The target is the protein annotated "Membrane fusogenic activity": MDLHVIMRRVHNTFADNGGQDEIRNVVNRLQKACASLQADMKKLESSIDTHMDGQTHDAFIERIEQLEKKRRRIEEKITILKGTVN

Starting antibody Fv, numbered sequentially along each chain: VH: EVQLVESGGGLVQPGRSLRLSCTASGFPIHYLAMSWVRQAPGKGLEWVAEINTEKNGYHTEYAESVKGRFTISRDDSKSIVYLQMNSLRTEDTALYYCTRVDRYYTRSSERPYRKMRVWGKGTTVTVSS VL: DIQMTQSPSSVSASVGDRVTITCRASQSISNYLNWYQQKPGKAPKLLIYAASSLQSGVPSRFSGSGSGTDFTLTISSLQPEDFASYFCQQDYSSPYTFGGGTKVEME

Computed backbone of the complex, before any changes:
Amino acid sequence: MDLHVIMRRVHNTFADNGGQDEIRNVVNRLQKACASLQADMKKLESSIDTHMDGQTHDAFIERIEQLEKKRRRIEEKITILKGTVN
Amino acid sequence: EVQLVESGGGLVQPGRSLRLSCTASGFPIHYLAMSWVRQAPGKGLEWVAEINTEKNGYHTEYAESVKGRFTISRDDSKSIVYLQMNSLRTEDTALYYCTRVDRYYTRSSERPYRKMRVWGKGTTVTVSS
Amino acid sequence: DIQMTQSPSSVSASVGDRVTITCRASQSISNYLNWYQQKPGKAPKLLIYAASSLQSGVPSRFSGSGSGTDFTLTISSLQPEDFASYFCQQDYSSPYTFGGGTKVEME
Repeated sequence: MDLHVIMRRVHNTFADNGGQDEIRNVVNRLQKACASLQADMKKLESSIDTHMDGQTHDAFIERIEQLEKKRRRIEEKITILKGTVN
Repeated sequence: EVQLVESGGGLVQPGRSLRLSCTASGFPIHYLAMSWVRQAPGKGLEWVAEINTEKNGYHTEYAESVKGRFTISRDDSKSIVYLQMNSLRTEDTALYYCTRVDRYYTRSSERPYRKMRVWGKGTTVTVSS
Repeated sequence: DIQMTQSPSSVSASVGDRVTITCRASQSISNYLNWYQQKPGKAPKLLIYAASSLQSGVPSRFSGSGSGTDFTLTISSLQPEDFASYFCQQDYSSPYTFGGGTKVEME
């Protein structure tokens, strides 16, 4: 096997593996962001049964809904990125 | 966004069973009570059943007209609420709504206030011979 | 069970009219009363909670009053979109019963 052919195969392998590693690192960071959002939602949920008026309770519920919407958008990105890595 | 979608309605004979499902999206359900309200054709609203959260022991309550025949349950991991309807009668014919019950306490109250802010479109159950 | 008696069963009104709907409980329910609006083919919409508190996003022409057994929903100046059915509901104790409804229709 020609040395030139061997070096090309080595470069292609590292570039391909590097691209997949970068995607996996992005997925990991996005998964951590989702976990952080879930923790924030749980904190708000634990406060809901405390004393508050109806408008304040609505605001807590609506904040949880906003965080869930953000979490779902991130989950969609994770799903797409996982589809590009095998 | 925030949505409740009922399914499982249909035409059945008296004495038969149906199971209704309510799928929630846009919010986690585990911290909220969930309820079923029905409306017979051309009639008013009737509260049917309600299930509380895991934190509150999944406590269930039923209208007298359905007690012993209907069972409300929930699967929080799937965001689904169920209504198992056994021994169906013609007077159970109605549009069945799933609702989210936003319960809260004020500093001056010892009873929770309850708001039904989120409703599904309903699923139709027809019980006839 | 707490019975909720709602009146009138229907009212004919014109745009701009003041409309008053009443709801009476068979026992004291303090201020544990909600008002809902329902348009044909639609799910109910919460208008008033805790007898007099306006739900966010509901026009200020809607108001609720009362405590104990007698409650009132008032529409100060009826708009075309207000032709609908209205229901009270007590949330004091299970079963959380509704009133029979009031249909507000165009004269």

All structures and binding outcomes here are computed predictions, untested by experiment.

Round 1 puts asparagine in place of VH Gly26, glutamine in place of VH Tyr105 and tyrosine in place of VH Thr106. The glycine grazes the target, while the other two make backbone hydrogen bonds with target Met52 and His51, respectively. What follows?

Prediction: The rank is about the same, so the starting design remains the running best. Asn26 hydrogen-bonds to target Arg72 and Tyr106 rests against target His51 and Met52, but losses elsewhere, including the VH Lys55 salt bridge, may offset this.

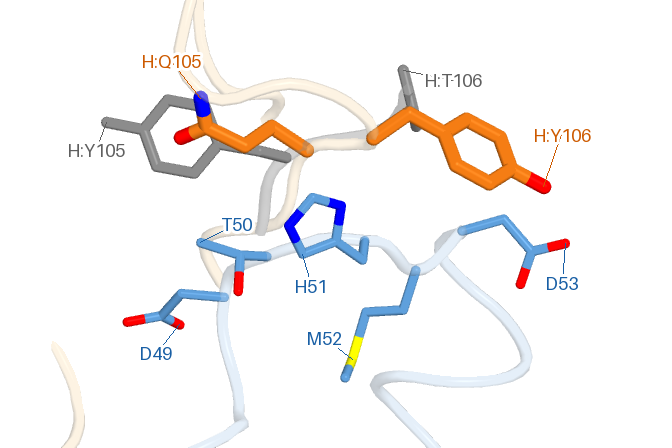
The VH Tyr105 and Thr106 mutations, with old side chains gray, new ones orange and target Asp49 through Asp53 blue. Dashes in these pictures mark polar contacts in a single prediction; the text goes by what most predictions agree on, which may be fewer bonds.

Round 2 combines phenylalanine in place of VH Gly26, asparagine in place of VH Tyr31 and histidine in place of VH Lys55. Gly26 makes little contact, Tyr31 lies against target Glu45, Ile48, Ile61 and Ile64, and Lys55 forms a salt bridge with target Asp49. How does it fare?

Prediction: It ranks far lower, with no reliable pose. Losing both nonpolar packing and a charge pair is a plausible cause, though no single mutation can be blamed.

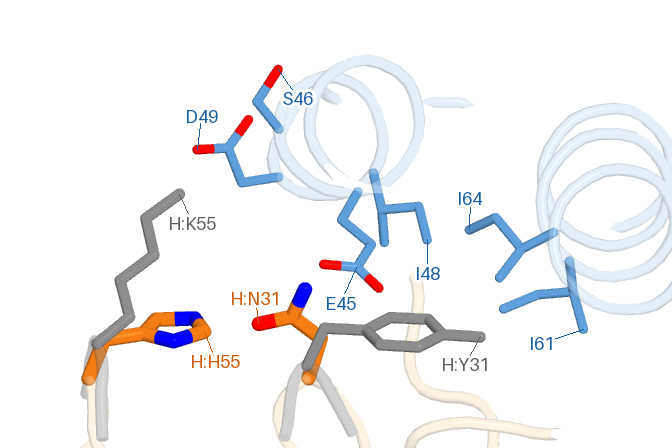
The VH Tyr31 and Lys55 mutations, with target Glu45, Ile48, Asp49, Ile61 and Ile64.

In round 3, what comes of arginine in place of VH Tyr105, whose backbone hydrogen-bonds to that of target Met52?

Prediction: A predicted gain makes this the running best. The backbone bond is unchanged, so contacts do not explain the result, but positive charge may suit this acidic surface.

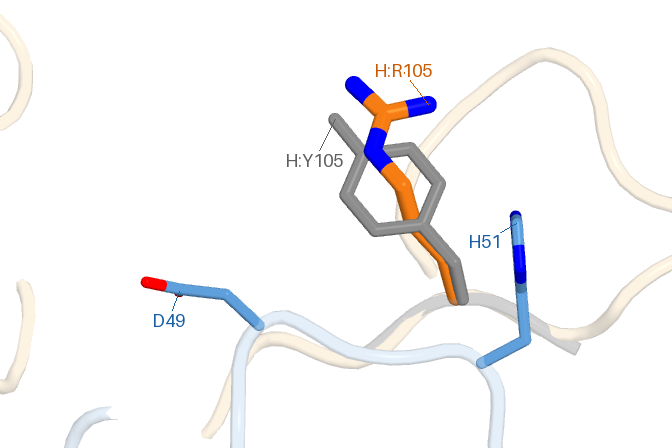
Arginine in place of VH Tyr105, with target Asp49 and His51.

Round 4 tries isoleucine in place of VH Tyr31, which covers target Glu45, Ile48, Ile61 and Ile64. Does the rank move?

Prediction: It ranks higher, and Ile31 joins Arg105 in the running best. Isoleucine touches only target Glu45 and Ile64, suggesting that a compact nonpolar group fits more comfortably than a ring.

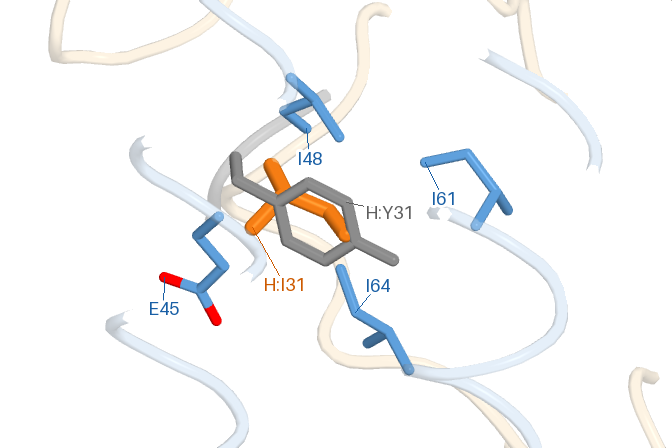
Isoleucine in place of VH Tyr31, with target Glu45, Ile48, Ile61 and Ile64.

VH Arg117 forms salt bridges with target Asp58 and Glu62. What happens in round 5, with tyrosine in its place?

Prediction: The mutation is expected to hurt and is dropped. Tyrosine finds no steady contact, probably because a neutral ring cannot replace those charge pairs.

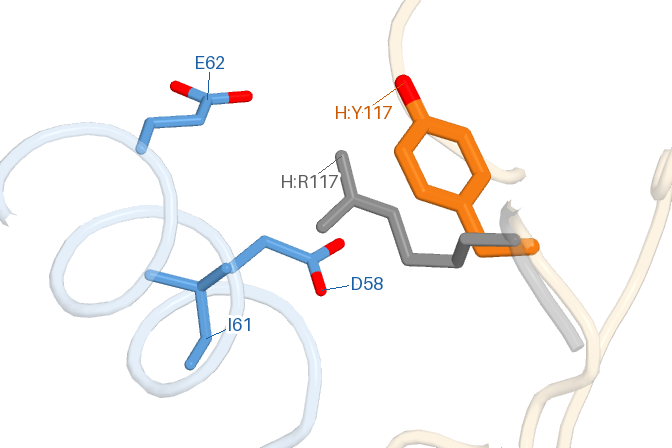
Tyrosine in place of VH Arg117, with target Asp58, Ile61 and Glu62.

Round 6 has serine in place of VH Arg103, which makes a backbone hydrogen bond to target His57. What is the effect?

Prediction: Little changes, and the running best stands. Serine keeps the bond, which apparently does not need a long side chain.

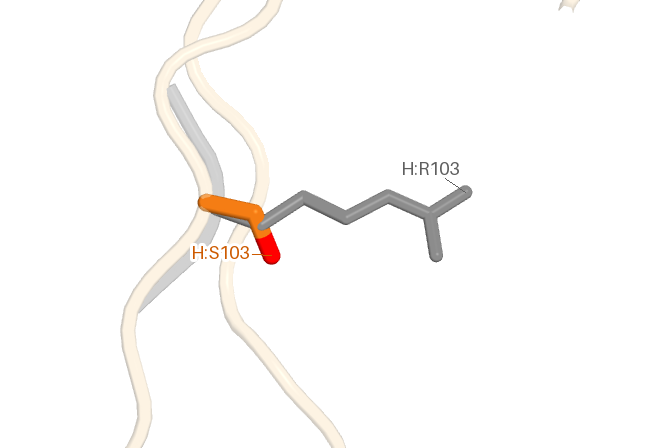
Serine in place of VH Arg103, with no target residue close enough to draw.

Round 7 puts serine in place of VH Arg100, serine in place of VH Asp102 and leucine in place of VH Tyr104. Arg100 pairs with target Glu65, Asp102 sits near the like-charged target Asp58, and Tyr104 lies on target Asp53, Gly54 and His57. What results?

Prediction: The predicted loss is large, and the complex cannot be modelled with confidence. Giving up the salt bridge and ring may outweigh any relief of repulsion.

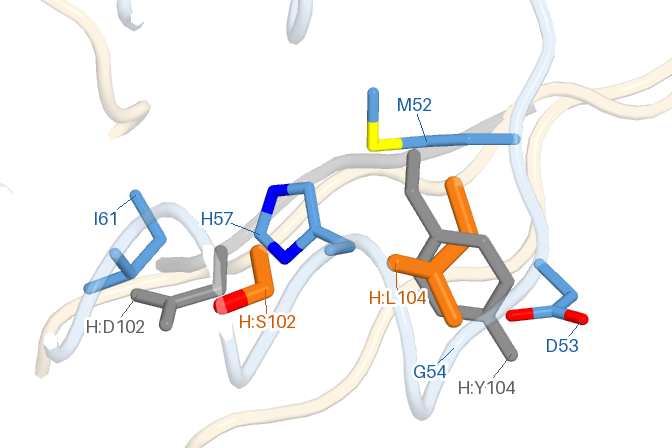
The VH Asp102 and Tyr104 mutations, with target Asp53, Gly54, His57 and Ile61.

Round 8 brings methionine in place of VH Pro28, serine in place of VH Lys55 and serine in place of VH Thr106. Pro28 contacts target Met41 and Ile64, Lys55 pairs with target Asp49, and Thr106 now only brushes the target loop from His51 to Asp53. Where does this rank?

Prediction: It falls far below the running best. Met28 meets target Glu68 instead, Ser55 loses steady contact and Ser106 stays peripheral. The lost packing and salt bridge may both contribute.

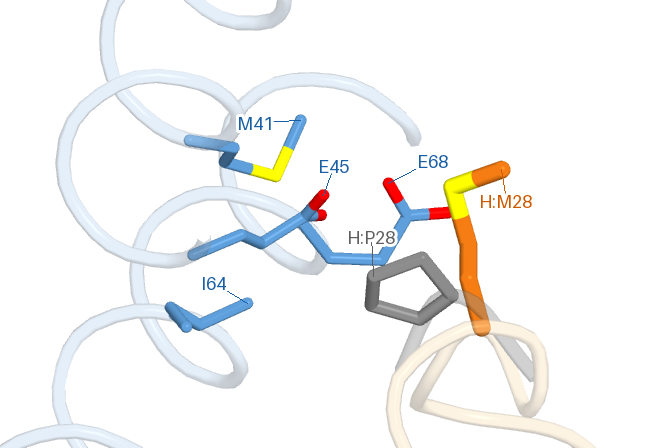
Methionine in place of VH Pro28, with target Met41, Glu45, Ile64 and Glu68.

In round 9, what does serine in place of VH Thr106 do alone, beside that same target loop?

Prediction: The rank holds about level, and threonine stays. Serine skims target His51 and Met52, so the previous loss probably came from the other mutations.

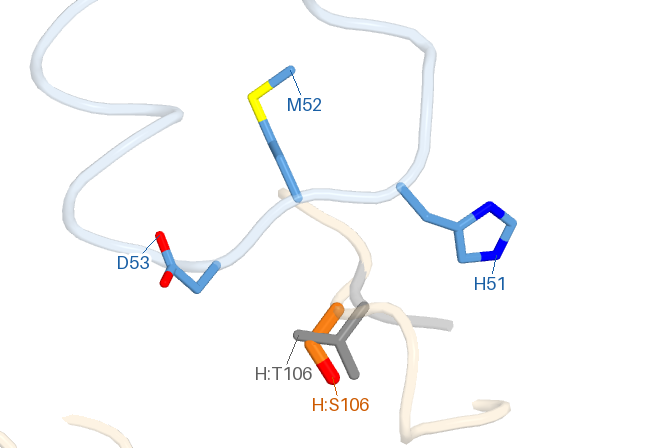
Serine in place of VH Thr106, with target His51, Met52 and Asp53.

Round 10 tries asparagine in place of VH Thr53, a CDR-H2 residue without steady target contact. Does it matter?

Prediction: Predicted affinity is lower. Asparagine makes no lasting contact either, so the effect may be indirect, as VH Leu32 loses its packing against target Ile61.

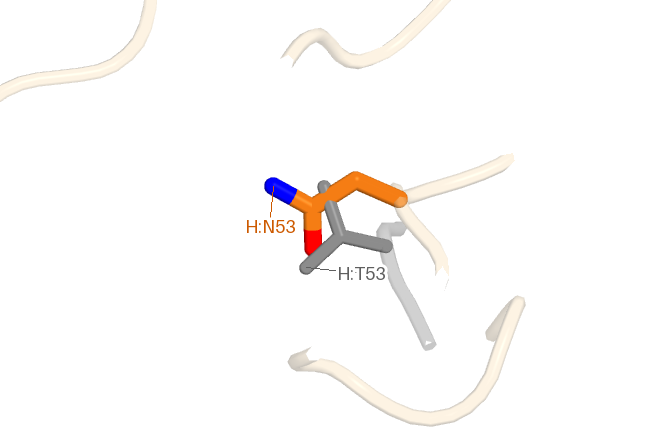
Asparagine in place of VH Thr53, with no target residue close enough to draw.

VH Ile31 touches target Glu45 and Ile64. How does round 11 go, with glutamate in its place?

Prediction: It is expected to hurt badly, and no trustworthy pose emerges. A carboxylate would likely be repelled by target Glu45 and poorly solvated beside the target's isoleucines.

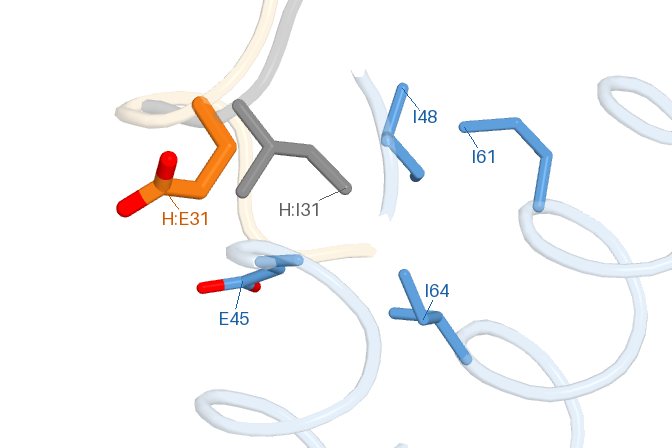
Glutamate in place of VH Ile31, with target Glu45, Ile48, Ile61 and Ile64.

In round 12, what about lysine in place of VH Phe27, which grazes target Glu65 and Glu68?

Prediction: It ranks lower, despite a new salt bridge to target Glu65. VH Pro28 loses contact with target Ile64, hinting that the phenylalanine supports the shape of CDR-H1.

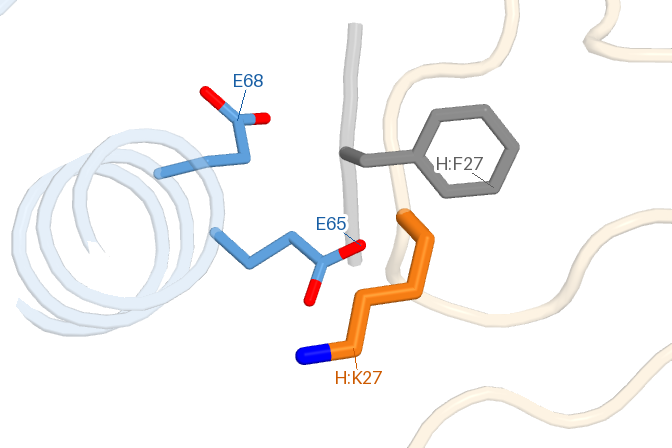
Lysine in place of VH Phe27, with target Glu65 and Glu68.

Round 13 puts tyrosine in place of VH Lys115, which pairs with target Asp58 and hydrogen-bonds to the backbone of target Gly54. What is expected?

Prediction: Modelled affinity is far lower. Tyrosine hydrogen-bonds to target Asp58, but VL Gln55 loses its own bond to that residue. A neutral donor seems a poor substitute for the charge.

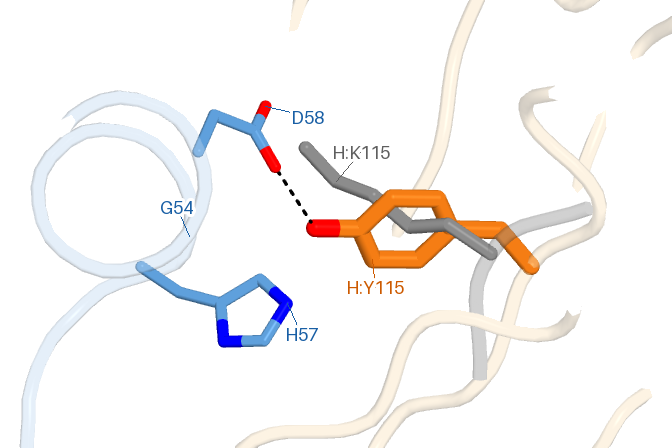
Tyrosine in place of VH Lys115, with target Gly54, His57 and Asp58.

VH Tyr104 rests on target Asp53, Gly54 and His57. What does asparagine in its place do in round 14?

Prediction: A large predicted loss follows. Asparagine still reaches target Gly54 and His57 but not Asp53, so the ring's broad surface probably matters.

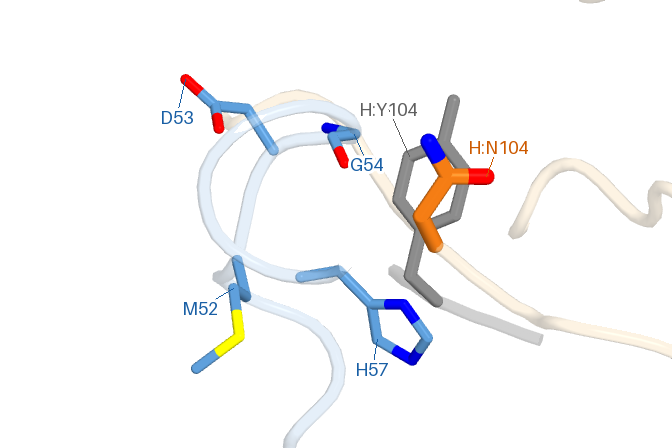
Asparagine in place of VH Tyr104, with target Met52, Asp53, Gly54 and His57.

Round 15 has tryptophan in place of VH Ile31, the neighbour of target Glu45 and Ile64. How does it compare with the running best?

Prediction: It ranks far lower, although tryptophan adds contacts with target Ile48 and Ile61. VH Leu32 loses its hold on target Ile61, suggesting that the bulky ring crowds the patch.

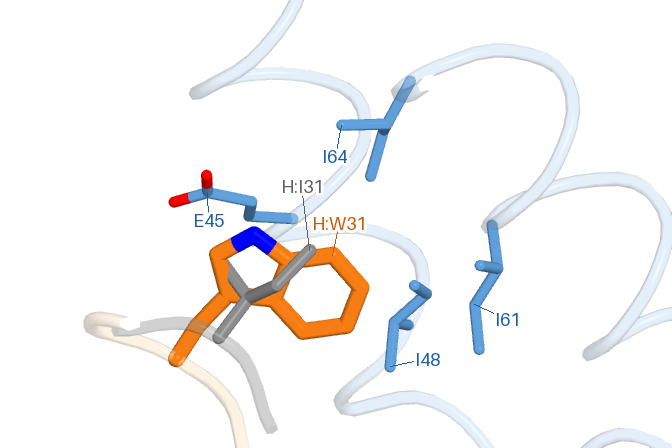
Tryptophan in place of VH Ile31, with target Glu45, Ile48, Ile61 and Ile64.

Round 16 combines leucine in place of VH Ile29, proline in place of VH Ala33 and histidine in place of VH Asp102. The first two lack steady target contacts, and Asp102 sits near target Asp58. What happens?

Prediction: The set is expected to help, and all three enter the running best. His102 lies against target His57 and Ile61 and hydrogen-bonds to target Asp58, while Leu29 and Pro33 make no steady contact. Trading repulsion for a bond is a plausible reason, but changes in CDR-H1 shape could also contribute.

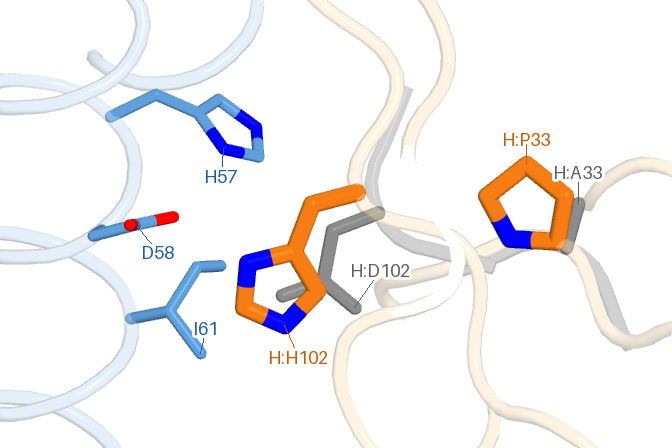
The VH Asp102 and Ala33 mutations, with target His57, Asp58 and Ile61.

In round 17, how does methionine in place of VH Pro28 fare alone, given that proline now contacts target Met41, Ile64 and Glu68?

Prediction: This is a predicted loss, so proline stays. Methionine keeps only the contact with target Glu68, perhaps because the rigid proline ring seats the loop against the helices.

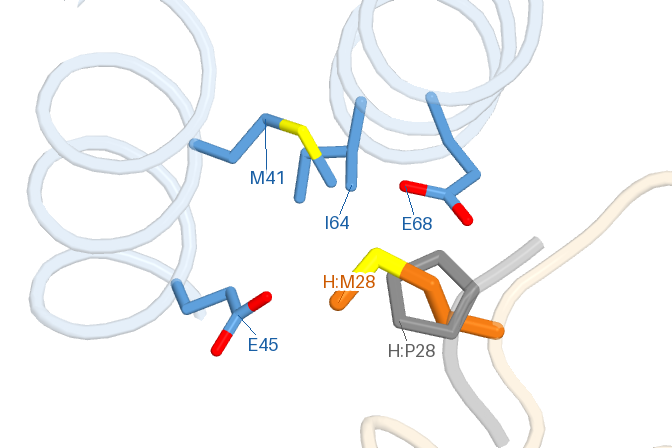
Methionine in place of VH Pro28, with target Met41, Glu45, Ile64 and Glu68.

The overall best comes from round 16 and ranks far higher than the start, carrying VH Leu29, Ile31, Pro33, His102 and Arg105.

Its sequence: VH: EVQLVESGGGLVQPGRSLRLSCTASGFPLHILPMSWVRQAPGKGLEWVAEINTEKNGYHTEYAESVKGRFTISRDDSKSIVYLQMNSLRTEDTALYYCTRVHRYRTRSSERPYRKMRVWGKGTTVTVSS VL: DIQMTQSPSSVSASVGDRVTITCRASQSISNYLNWYQQKPGKAPKLLIYAASSLQSGVPSRFSGSGSGTDFTLTISSLQPEDFASYFCQQDYSSPYTFGGGTKVEME

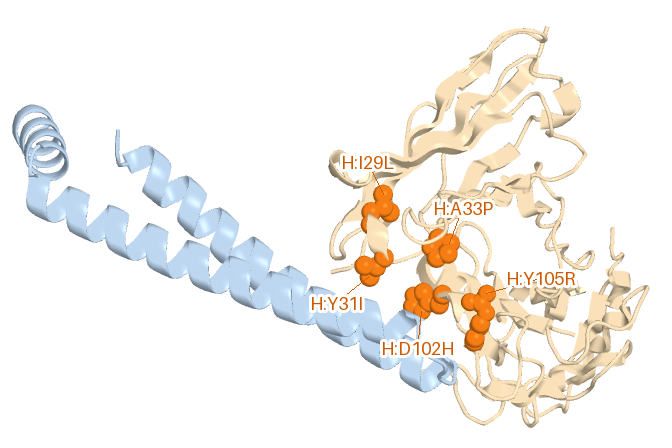
The final complex, with the target pale blue, the binder pale orange and mutated side chains as orange spheres.

The predictions favor a binder that meets this target's acidic helices with positive charge: VH Lys115 and Arg117 at target Asp58 and, on less direct evidence, VH Lys55 at target Asp49 and VH Arg100 at target Glu65. They favor compact nonpolar residues at VH 28 and 31 against target Ile64, and tyrosine at VH 104 over target Asp53, Gly54 and His57. Arginine is preferred to tyrosine at VH 105, and histidine looks suitable at VH 102, though it was tested only in combination. VH 103 and 106 tolerate serine.

The predictions disfavor an acidic or very bulky residue at VH 31, tyrosine at VH 115 or 117, lysine at VH 27 and asparagine at VH 53. Extra contacts alone do not ensure higher predicted affinity, particularly when neighbouring packing is lost.